User: What surface does this minibinder cover on its target, a nuclease A inhibitor-like protein from Oscillatoriales?

Target: MTQSITEELANLTQDLLWMSEADYPWEVVSYDCSNVTPENLLEQSNLPSDTLIKTVTIERFFAPALREQSWHNEEERATRNRFQQLFNFLNEQLNDLIVYRFGEVEIDVYVLGTVEDKTVGLKTTLVET

Starting binder: SEEGKELYRLVRRFRKAVEKKNKEETEKVKKEILEKAEKVGMDVELAKLLLEKIEYYEDQPKEAYYYFLRTVKKKYPELWKEFREGIKEVAKQ

This is the structural model for those sequences.
């Protein structure tokens, strides 16, 4: 089941870009434990040990991507719909959903949930100046 | 060239002025952006339209601001290279 979830996450996020000052692809991540912590993620990264860590809910994180705007053309509406599909999939397939944000300005983001004693999710990088 | 990086800095400054609801600064920077857009070969009417979207949604202007940046990336790839350099400079601070 974990393999099928990771395949669908890859399909849902192909060529999908979060709106920030730079475009980074989503990367599917998987860990063989259900207790991944932001400290564990930081230790495995090349980031400084004093990197700012923020935790947010999946709802709060996705809210800007799900917002409808009257000026959206077909492309922006399609992107919003893809984020809605991704958000629904995460909520339907994963438990204990959480978002970790590492750093400032250049922010590494992990969207994680648990299934069958494993952690599965997505990683990207945002630029917010 | 420095012209494209300066345009990026002006657009970022414009978004921040809108976020702070500083109408005087918003109008000042808008004029500077339109002058710079002409110099770098960006369609001035397109730039004006994009800035108006940022102003219109002043309570949450970031989406319209990112739309400006993506429009540059899509329509003006050489200018976008200069925007990327400006972004990198801010990110290093």
């Amino acid at each position: 089941m974990t393999q099928s979830i990771t395949e669908e996450l890859a399909n849902l996020t192909q060529d999908l870009l979060w709106m920030s000052e730079a475009d980074y692809p989503w990367e599917v991540v998987s860990y063989d434990c259900s207790n991944v912590t932001p400290e564990n993620l930081l230790e495995q990264s090349n980031l400084p040990s004093d990197t700012l860590i923020k935790t947010v809910t999946i709802e709060r994180f996705f809210a800007p991507a799900l917002r409808e705007q009257s000026w959206h053309n077909e492309e922006e509406r399609a992107t919003r719909n893809r984020f809605q599909q991704l958000f629904n999939f995460l909520n339907e397939q994963l438990n204990d959903l959480i978002v970790y944000r590492f750093g400032e300005v250049e922010i590494d983001v992990y969207v994680l949930g648990t299934v069958e004693d494993k952690t599965v999710g997505l990683k990207t990088t945002l630029v917010e100046t | 060239s420095e012209e494209g990086k300066e345009l990026y800095r002006l657009v970022r400054r414009f978004r921040k002025a809108v976020e702070k609801k500083n109408k005087e600064e918003t109008e000042k920077v808008k004029k500077e952006i339109l002058e710079k857009a002409e110099k770098v070969g960006m369609d001035v009417e397109l730039a004006k339209l994009l800035l108006e979207k940022i102003e219109y949604y002043e309570d949450q202007p970031k989406e319209a601001y990112y739309y400006f940046l993506r429009t540059v990336k899509k329509k003006y790839p050489e200018l976008w290279k200069e925007f990327r350099e400006g972004i990198k400079e801010v990110a290093k601070q």

Reply: It covers mostly loops: the target's Met19 to Asp23, Arg67 to Trp71, and the tail ending at Thr129, bordered by a few helix and strand residues. The structures and binding changes discussed here are all computed, with nothing measured. The starting binder is the first reference.

User: In binder helix 4, Tyr66 rests on the target's Met19, Ser20 and Glu21, and Tyr67 on its Trp71 and Glu76. Assess whether Y66I+Y67V damages binding.

Reply: It doesn't; predicted binding is stable, and the reference stays. Ile66 keeps all three partners, Val67 keeps only Trp71, and binder Lys62 gains a salt bridge to the target's Glu128. Branched hydrophobic side chains apparently can stand in for these rings.

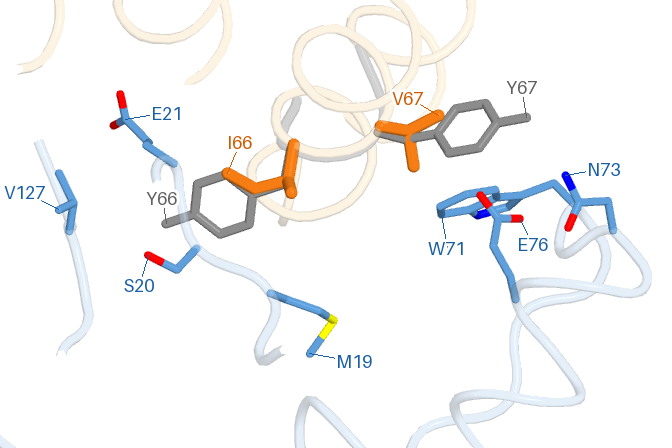
Y66I+Y67V near the target's Met19, Glu21 and Trp71, with old side chains gray, new ones orange and target residues blue. Throughout, dashed lines are the polar contacts of just the one model drawn; some don't hold up in repeat predictions, and the text doesn't count them.

User: Binder Arg15 and Lys74 form salt bridges with the target's Glu21 and Glu75, and Gln60 hydrogen-bonds to its Arg67. Would the R15K+Q60H+K74A variant be preferred?

Reply: No, the reference is predicted to bind better. The variant has no reliable placement on the target. Disturbing three polar links at once may be too much.

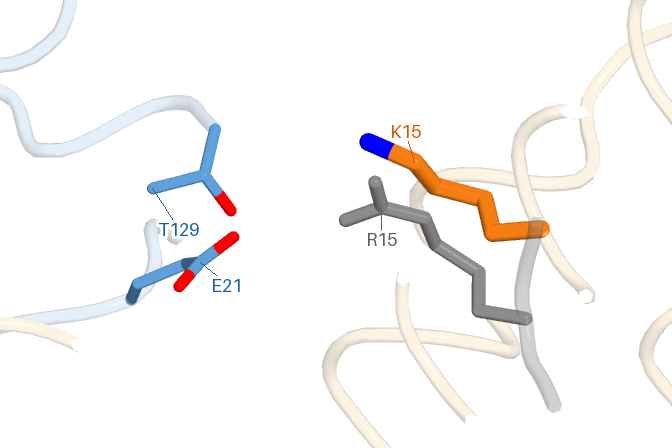
R15K beside the target's Glu21 and Thr129.

User: Does R15A+R70I undermine the reference? Besides Arg15's bridge, it affects binder Arg70, which pairs with the target's Asp23, lies against Met19 and hydrogen-bonds to the Trp18 backbone.

Reply: Yes, in the prediction it does, and the binding arrangement becomes uncertain. Removing two positive charges facing an acidic loop is a plausible cause, though their shares can't be separated.

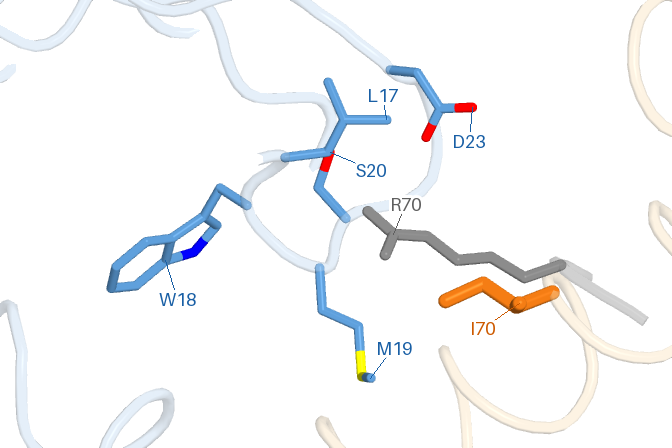
R70I with the target's Trp18, Met19 and Asp23.

User: In binder helix 1, Arg12 lies against the target's Thr129 and hydrogen-bonds to it, backbone included, while Lys16 only grazes it. Hypothetically, would R12A+K16H make binding worse or better?

Reply: Worse, as modelled, with no dependable docking. Alanine has neither arginine's reach nor its hydrogen-bond donors, so the hold on the tail probably suffers, although His16 may contribute.

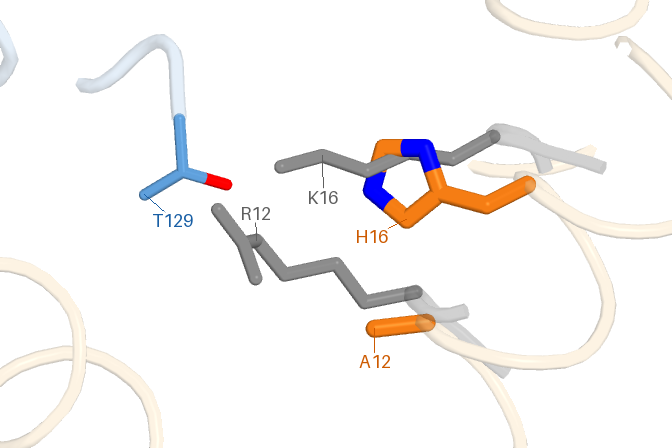
R12A+K16H next to the target's Thr129.

User: Assess whether R12Y+Q60W+Y66L damages binding. The old residues meet the target's Thr129, Arg67 and Met19 loop, respectively.

Reply: It does; predicted binding suffers, and no trustworthy complex emerges. Bulky rings may be poor substitutes for the flexible polar residues at binder positions 12 and 60, but Leu66 can't be cleared either.

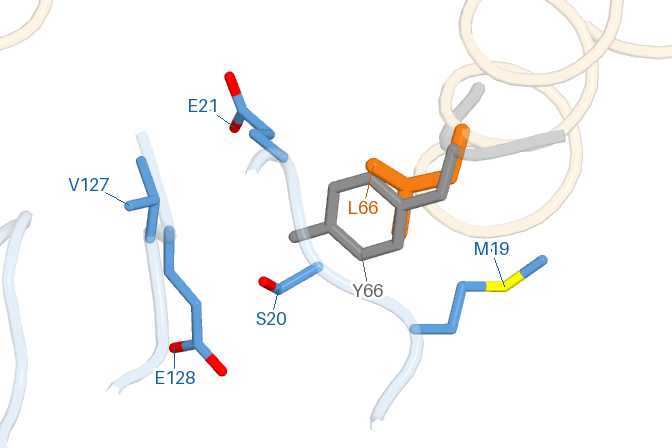
Y66L facing the target's Met19, Ser20 and Glu21.

User: Binder Tyr8 hydrogen-bonds to the target's Glu21, and Leu69 presses against that same residue. Would Y8M+L69A be preferred?

Reply: No, the prediction favors the reference and leaves this variant's position unresolved. Losing a ring and shortening a leucine may loosen the packing around Glu21.

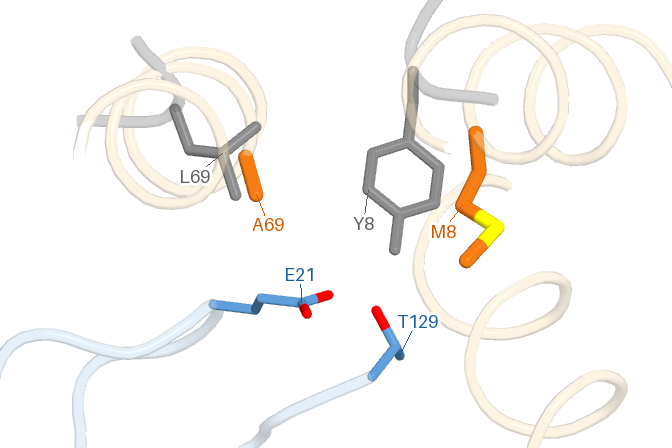
Y8M+L69A around the target's Glu21 and Thr129.

User: Does I54L+K74E undermine the reference? Binder Ile54, in helix 3, has no regular target partner, and Lys74 pairs with the target's Glu75.

Reply: No, it is predicted to keep pace, so the reference stays. Neither new residue makes a lasting contact, while binder Tyr67 picks up the target's Met19. The Glu75 bridge seems dispensable, since even a charge reversal is tolerated here.

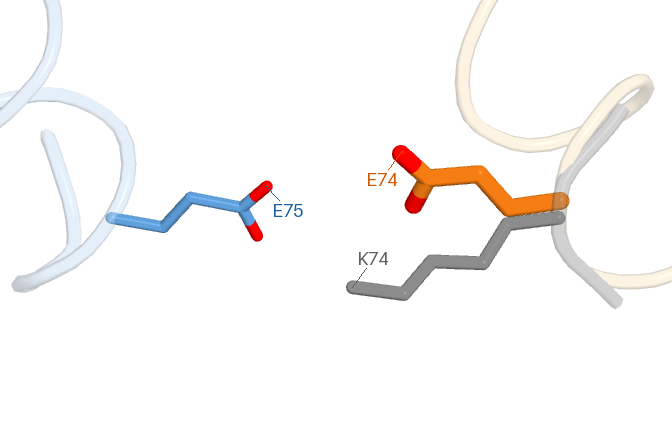
K74E opposite the target's Glu75.

User: Binder Glu63 hydrogen-bonds to the target's Gln69 and His72 and leans on Trp71; Tyr66 covers the Met19 loop. Hypothetically, would E63D+Y66N be worse or better?

Reply: Worse, by prediction, with no clear binding position. Aspartate may fall short of glutamate's partners, and asparagine offers little hydrophobic surface to Met19. Either could matter.

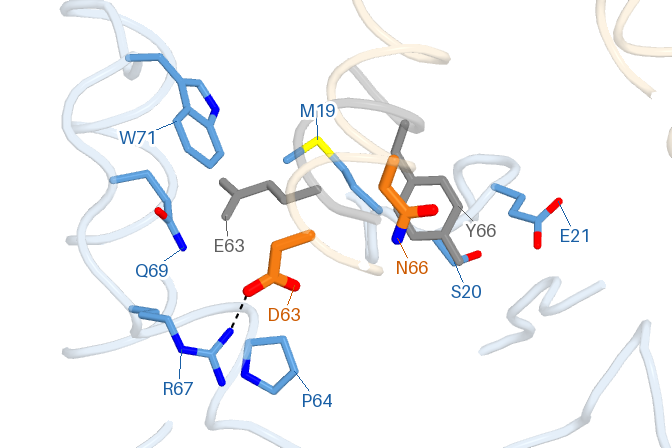
E63D+Y66N with the target's Met19, Glu21, Gln69 and Trp71.

User: Assess whether Y8F+K53I damages binding. Binder Tyr8 donates a hydrogen bond to the target's Glu21, and Lys53, in helix 3, lies on its Trp71.

Reply: It doesn't; predicted binding improves, and this becomes the reference. Phe8 only brushes Glu21 and Thr129, while Ile53 stays on Trp71. Binder Glu63 trades its contacts with the target's Trp71 and His72 for a salt bridge to Arg67. Isoleucine may suit the tryptophan ring better than a charged lysine does, though neither mutation is tested alone.

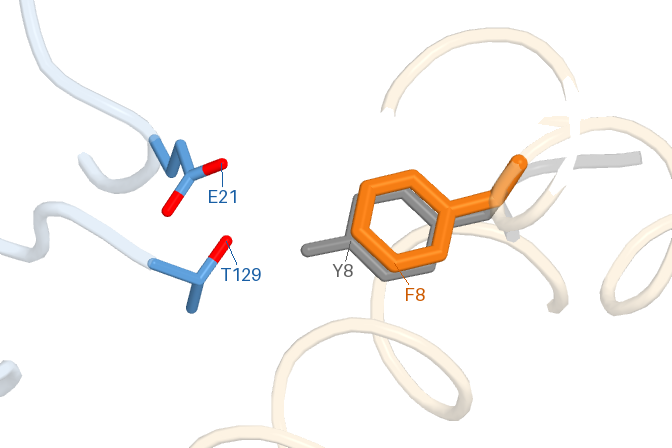
Y8F near the target's Glu21 and Thr129.

User: Binder Arg70 bridges to the target's Asp23, and Ala91, in helix 5, scarcely reaches its Val105, Glu106 and Thr129. Would R70H+A91M be preferred?

Reply: No, the reference is expected to bind better. His70 sits on the target's Met19 without the bridge, and Met91 packs against Val105, Glu106 and Val127. Binder Lys62 gains a bridge to the target's Glu128, but binder Tyr57 loses its hydrogen bond to Ser70. These mixed changes don't identify a cause.

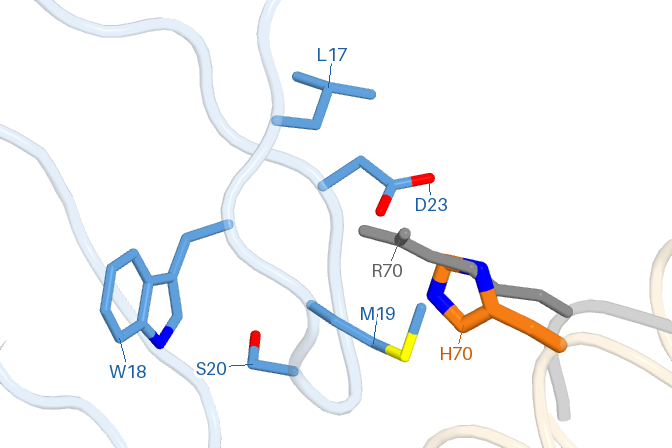
R70H beside the target's Trp18, Met19 and Asp23.

User: Does Q60R+A64P undermine the reference? Binder Gln60, in a loop, hydrogen-bonds to the target's Arg67, and Ala64, early in helix 4, hardly touches its Trp71.

Reply: No, it builds on it in the prediction and becomes the reference. Pro64 now packs against Trp71. Arg60 hydrogen-bonds to the target's Gln69 and lies along Arg67 despite their like charges. Proline often sits well on aromatic rings and arginines can stack, so either mutation might help.

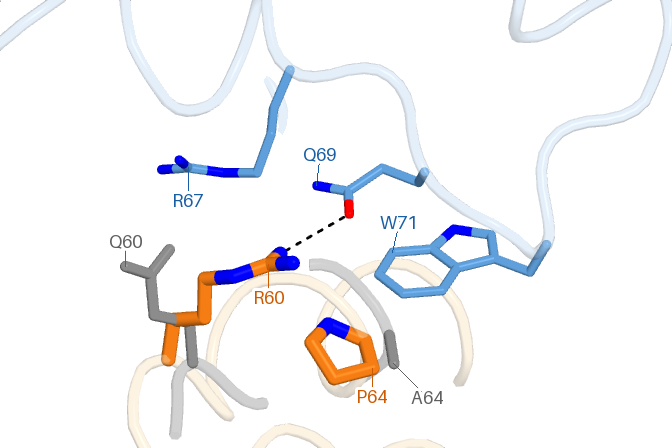
Q60R+A64P with the target's Arg67, Gln69 and Trp71.

User: Binder Leu49 has no steady partner, Val90 rests on the target's Thr129, and Ala91 just skims the Val105 patch. Hypothetically, would L49K+V90A+A91M be worse or better?

Reply: Better, as computed, and all three carry forward. Lys49 makes no steady contact, Ala90 keeps Thr129, and Met91 reaches the target's Val105, Glu106 and Val127. Methionine plausibly covers a partly hydrophobic patch, but it made those contacts in the weaker R70H+A91M too, so it can't take sole credit.

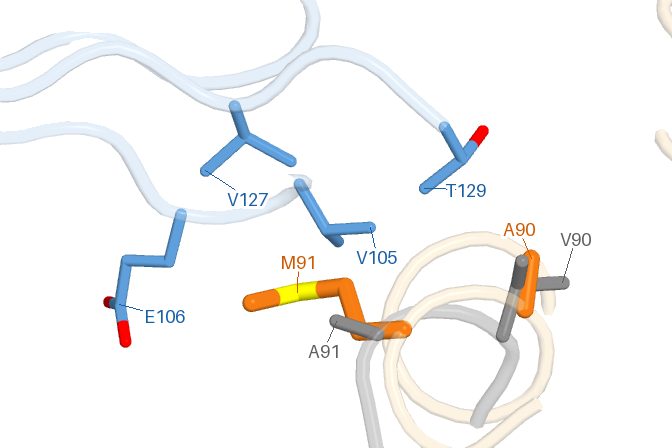
V90A+A91M against the target's Val105, Glu106, Val127 and Thr129.

User: Assess whether P64Q+Y66N+Y67L damages binding. Binder Pro64 and Tyr67 both touch the target's Trp71, and Tyr66 covers its Met19 loop.

Reply: It does; predicted binding suffers severely, with no credible docked structure. Since isoleucine and valine were tolerated at binder positions 66 and 67, the polar replacements at 64 and 66 are likelier suspects than the loss of aromatic rings.

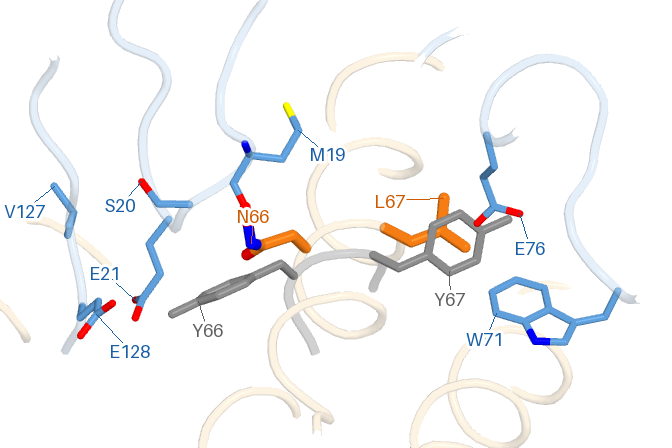
Y66N+Y67L near the target's Met19, Glu21, Trp71 and Glu76.

User: Binder Glu63 contacts the target's Pro64, Arg67 and Gln69; Tyr65 packs against and hydrogen-bonds to its Glu21; Tyr67 meets its Trp71 and Glu76. Would E63V+Y65V+Y67W be preferred?

Reply: No, the reference is predicted to bind far better. The binder shifts: Val63 keeps only the target's Pro64, Val65 loses contact, and Trp67 lies on Met19 and Trp71. Binder Tyr57 leaves the target's Ser70 and Trp71 for Arg67. New hydrogen bonds to the target's backbone apparently can't repay the lost polar anchors.

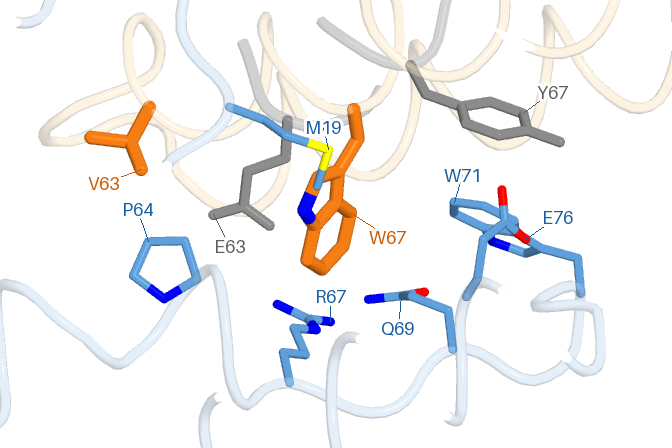
E63V+Y67W with the target's Met19, Arg67, Gln69 and Trp71.

User: Does I53L+Y66W+Y67W undermine the reference? Binder Ile53 and Tyr67 flank the target's Trp71, and Tyr66 spans its Met19, Ser20 and Glu21.

Reply: Yes, the prediction says it does. Leu53 and Trp67 keep their predecessors' partners, while Trp66 swaps Glu21 for the target's Glu128. The larger rings may fit less well, though such similar contacts explain little.

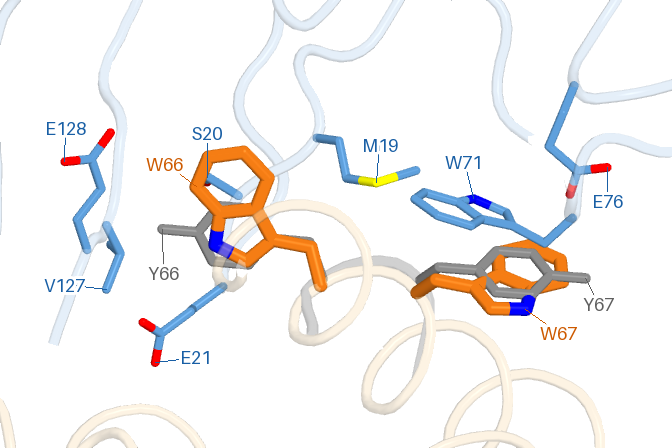
Y66W+Y67W among the target's Met19, Glu21, Trp71 and Glu128.

User: Binder Pro61 and Phe83, in helices 4 and 5, have no consistent target contacts. Hypothetically, would P61V+F83M be worse or better?

Reply: Neither, by prediction, so the reference stands. Both positions remain out of steady contact, which probably explains the tolerance. Binder Arg15 gains a hydrogen bond to the backbone of the target's Thr129, without evident benefit.

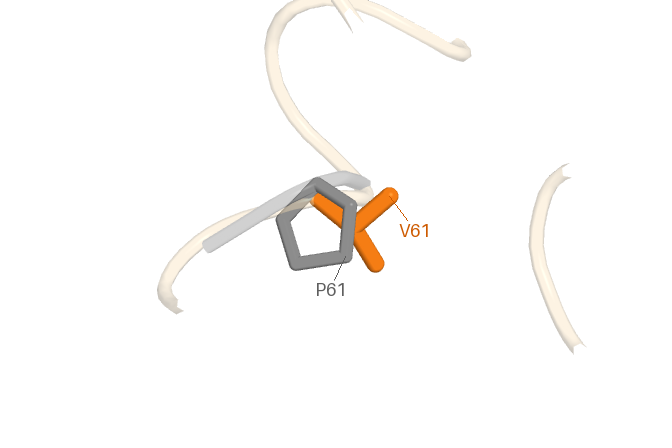
P61V, with no target residue close enough to draw.

User: Binder Leu7 and Glu82, in helices 1 and 5, also lack steady partners. Assess whether L7F+E82D damages binding.

Reply: It does; modelled binding suffers. Neither new residue engages the target, yet binder Arg12 loses its whole hold on the target's Thr129. Binder Arg15 and Ile87 take up contacts there, and Phe83 meets the target's Glu21. Altered packing within the binder may be displacing a useful anchor.

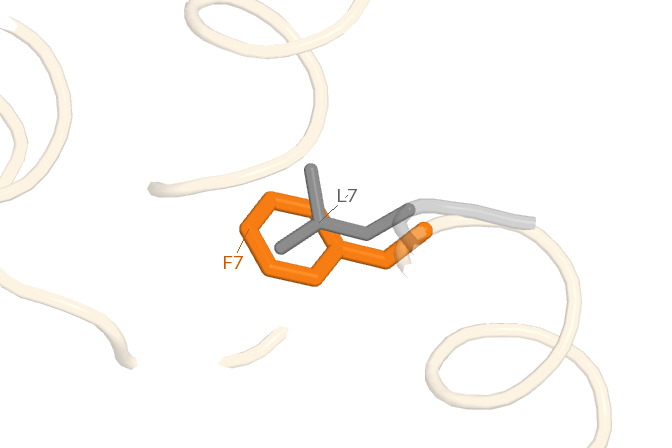
L7F, with no target residue within drawing range.

User: Binder Arg70 touches the target's Met19 and bridges to Asp23, while Arg84, in helix 5, has no regular partner. Would R70H+R84K be preferred?

Reply: No; neither is predicted to bind better, and the reference stays. His70 keeps Met19 but drops the bridge, and Lys84 makes no steady contact. That bridge seems optional here, so its loss alone is a weak explanation for the earlier R70H+A91M result.

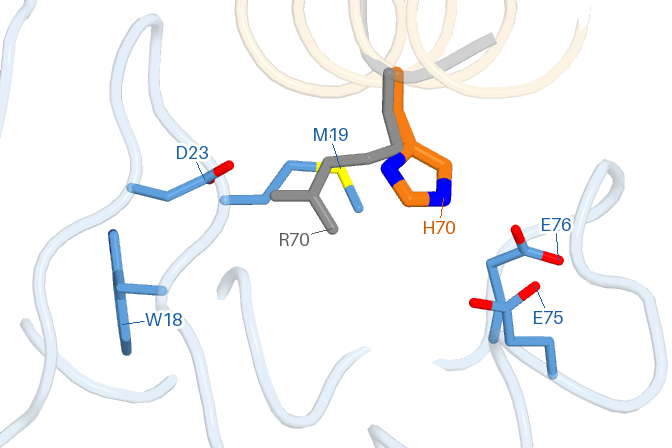
R70H near the target's Met19, Asp23 and Glu75.

User: Which design is best overall, and what does this target want from a binder?

Reply: The best carries Y8F+L49K+K53I+Q60R+A64P+V90A+A91M. It is predicted to bind far better than the start, with a confidently modelled interface.

Final binder: SEEGKELFRLVRRFRKAVEKKNKEETEKVKKEILEKAEKVGMDVELAKKLLEIIEYYEDRPKEPYYYFLRTVKKKYPELWKEFREGIKEAMKQ

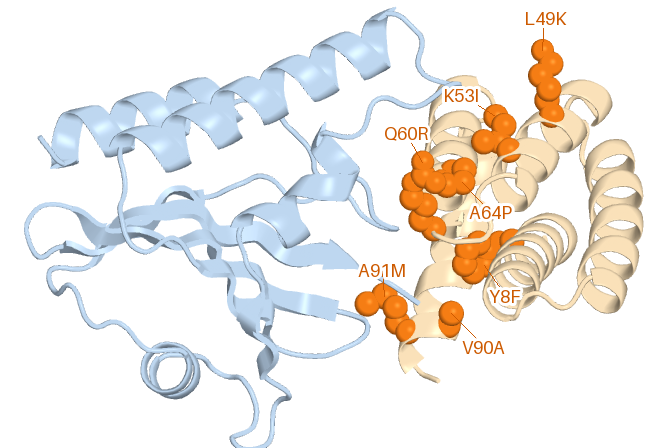
The final complex, with the target pale blue, the binder pale orange and side chains that differ from the start as orange spheres.

The predictions favor enclosing the target's Trp71 with nonpolar and aromatic side chains, here binder Ile53, Tyr57, Pro64 and Tyr67. Beside it, they favor long polar residues: binder Glu63 pairs with the target's Arg67 and Gln69, and Arg60 lies along Arg67.

The target's Met19 to Glu21 loop appears to want a hydrophobic cover, tyrosine or isoleucine at binder position 66, with Tyr65, Leu69 and Ile87 around Glu21. At the tail, the favored arrangement has binder Arg12 hydrogen-bonding to the target's Thr129, a small Ala90 alongside, and Met91 reaching the target's Val105 and Val127. The salt bridges from binder positions 70 and 74 each look negotiable.

The predictions disfavor variants that replace or displace binder Arg12, shorten Glu63, Tyr65 or Leu69, put asparagine at 66, or introduce tryptophan at 66 or 67. Because every variant combines mutations, these preferences remain inferences about the individual positions.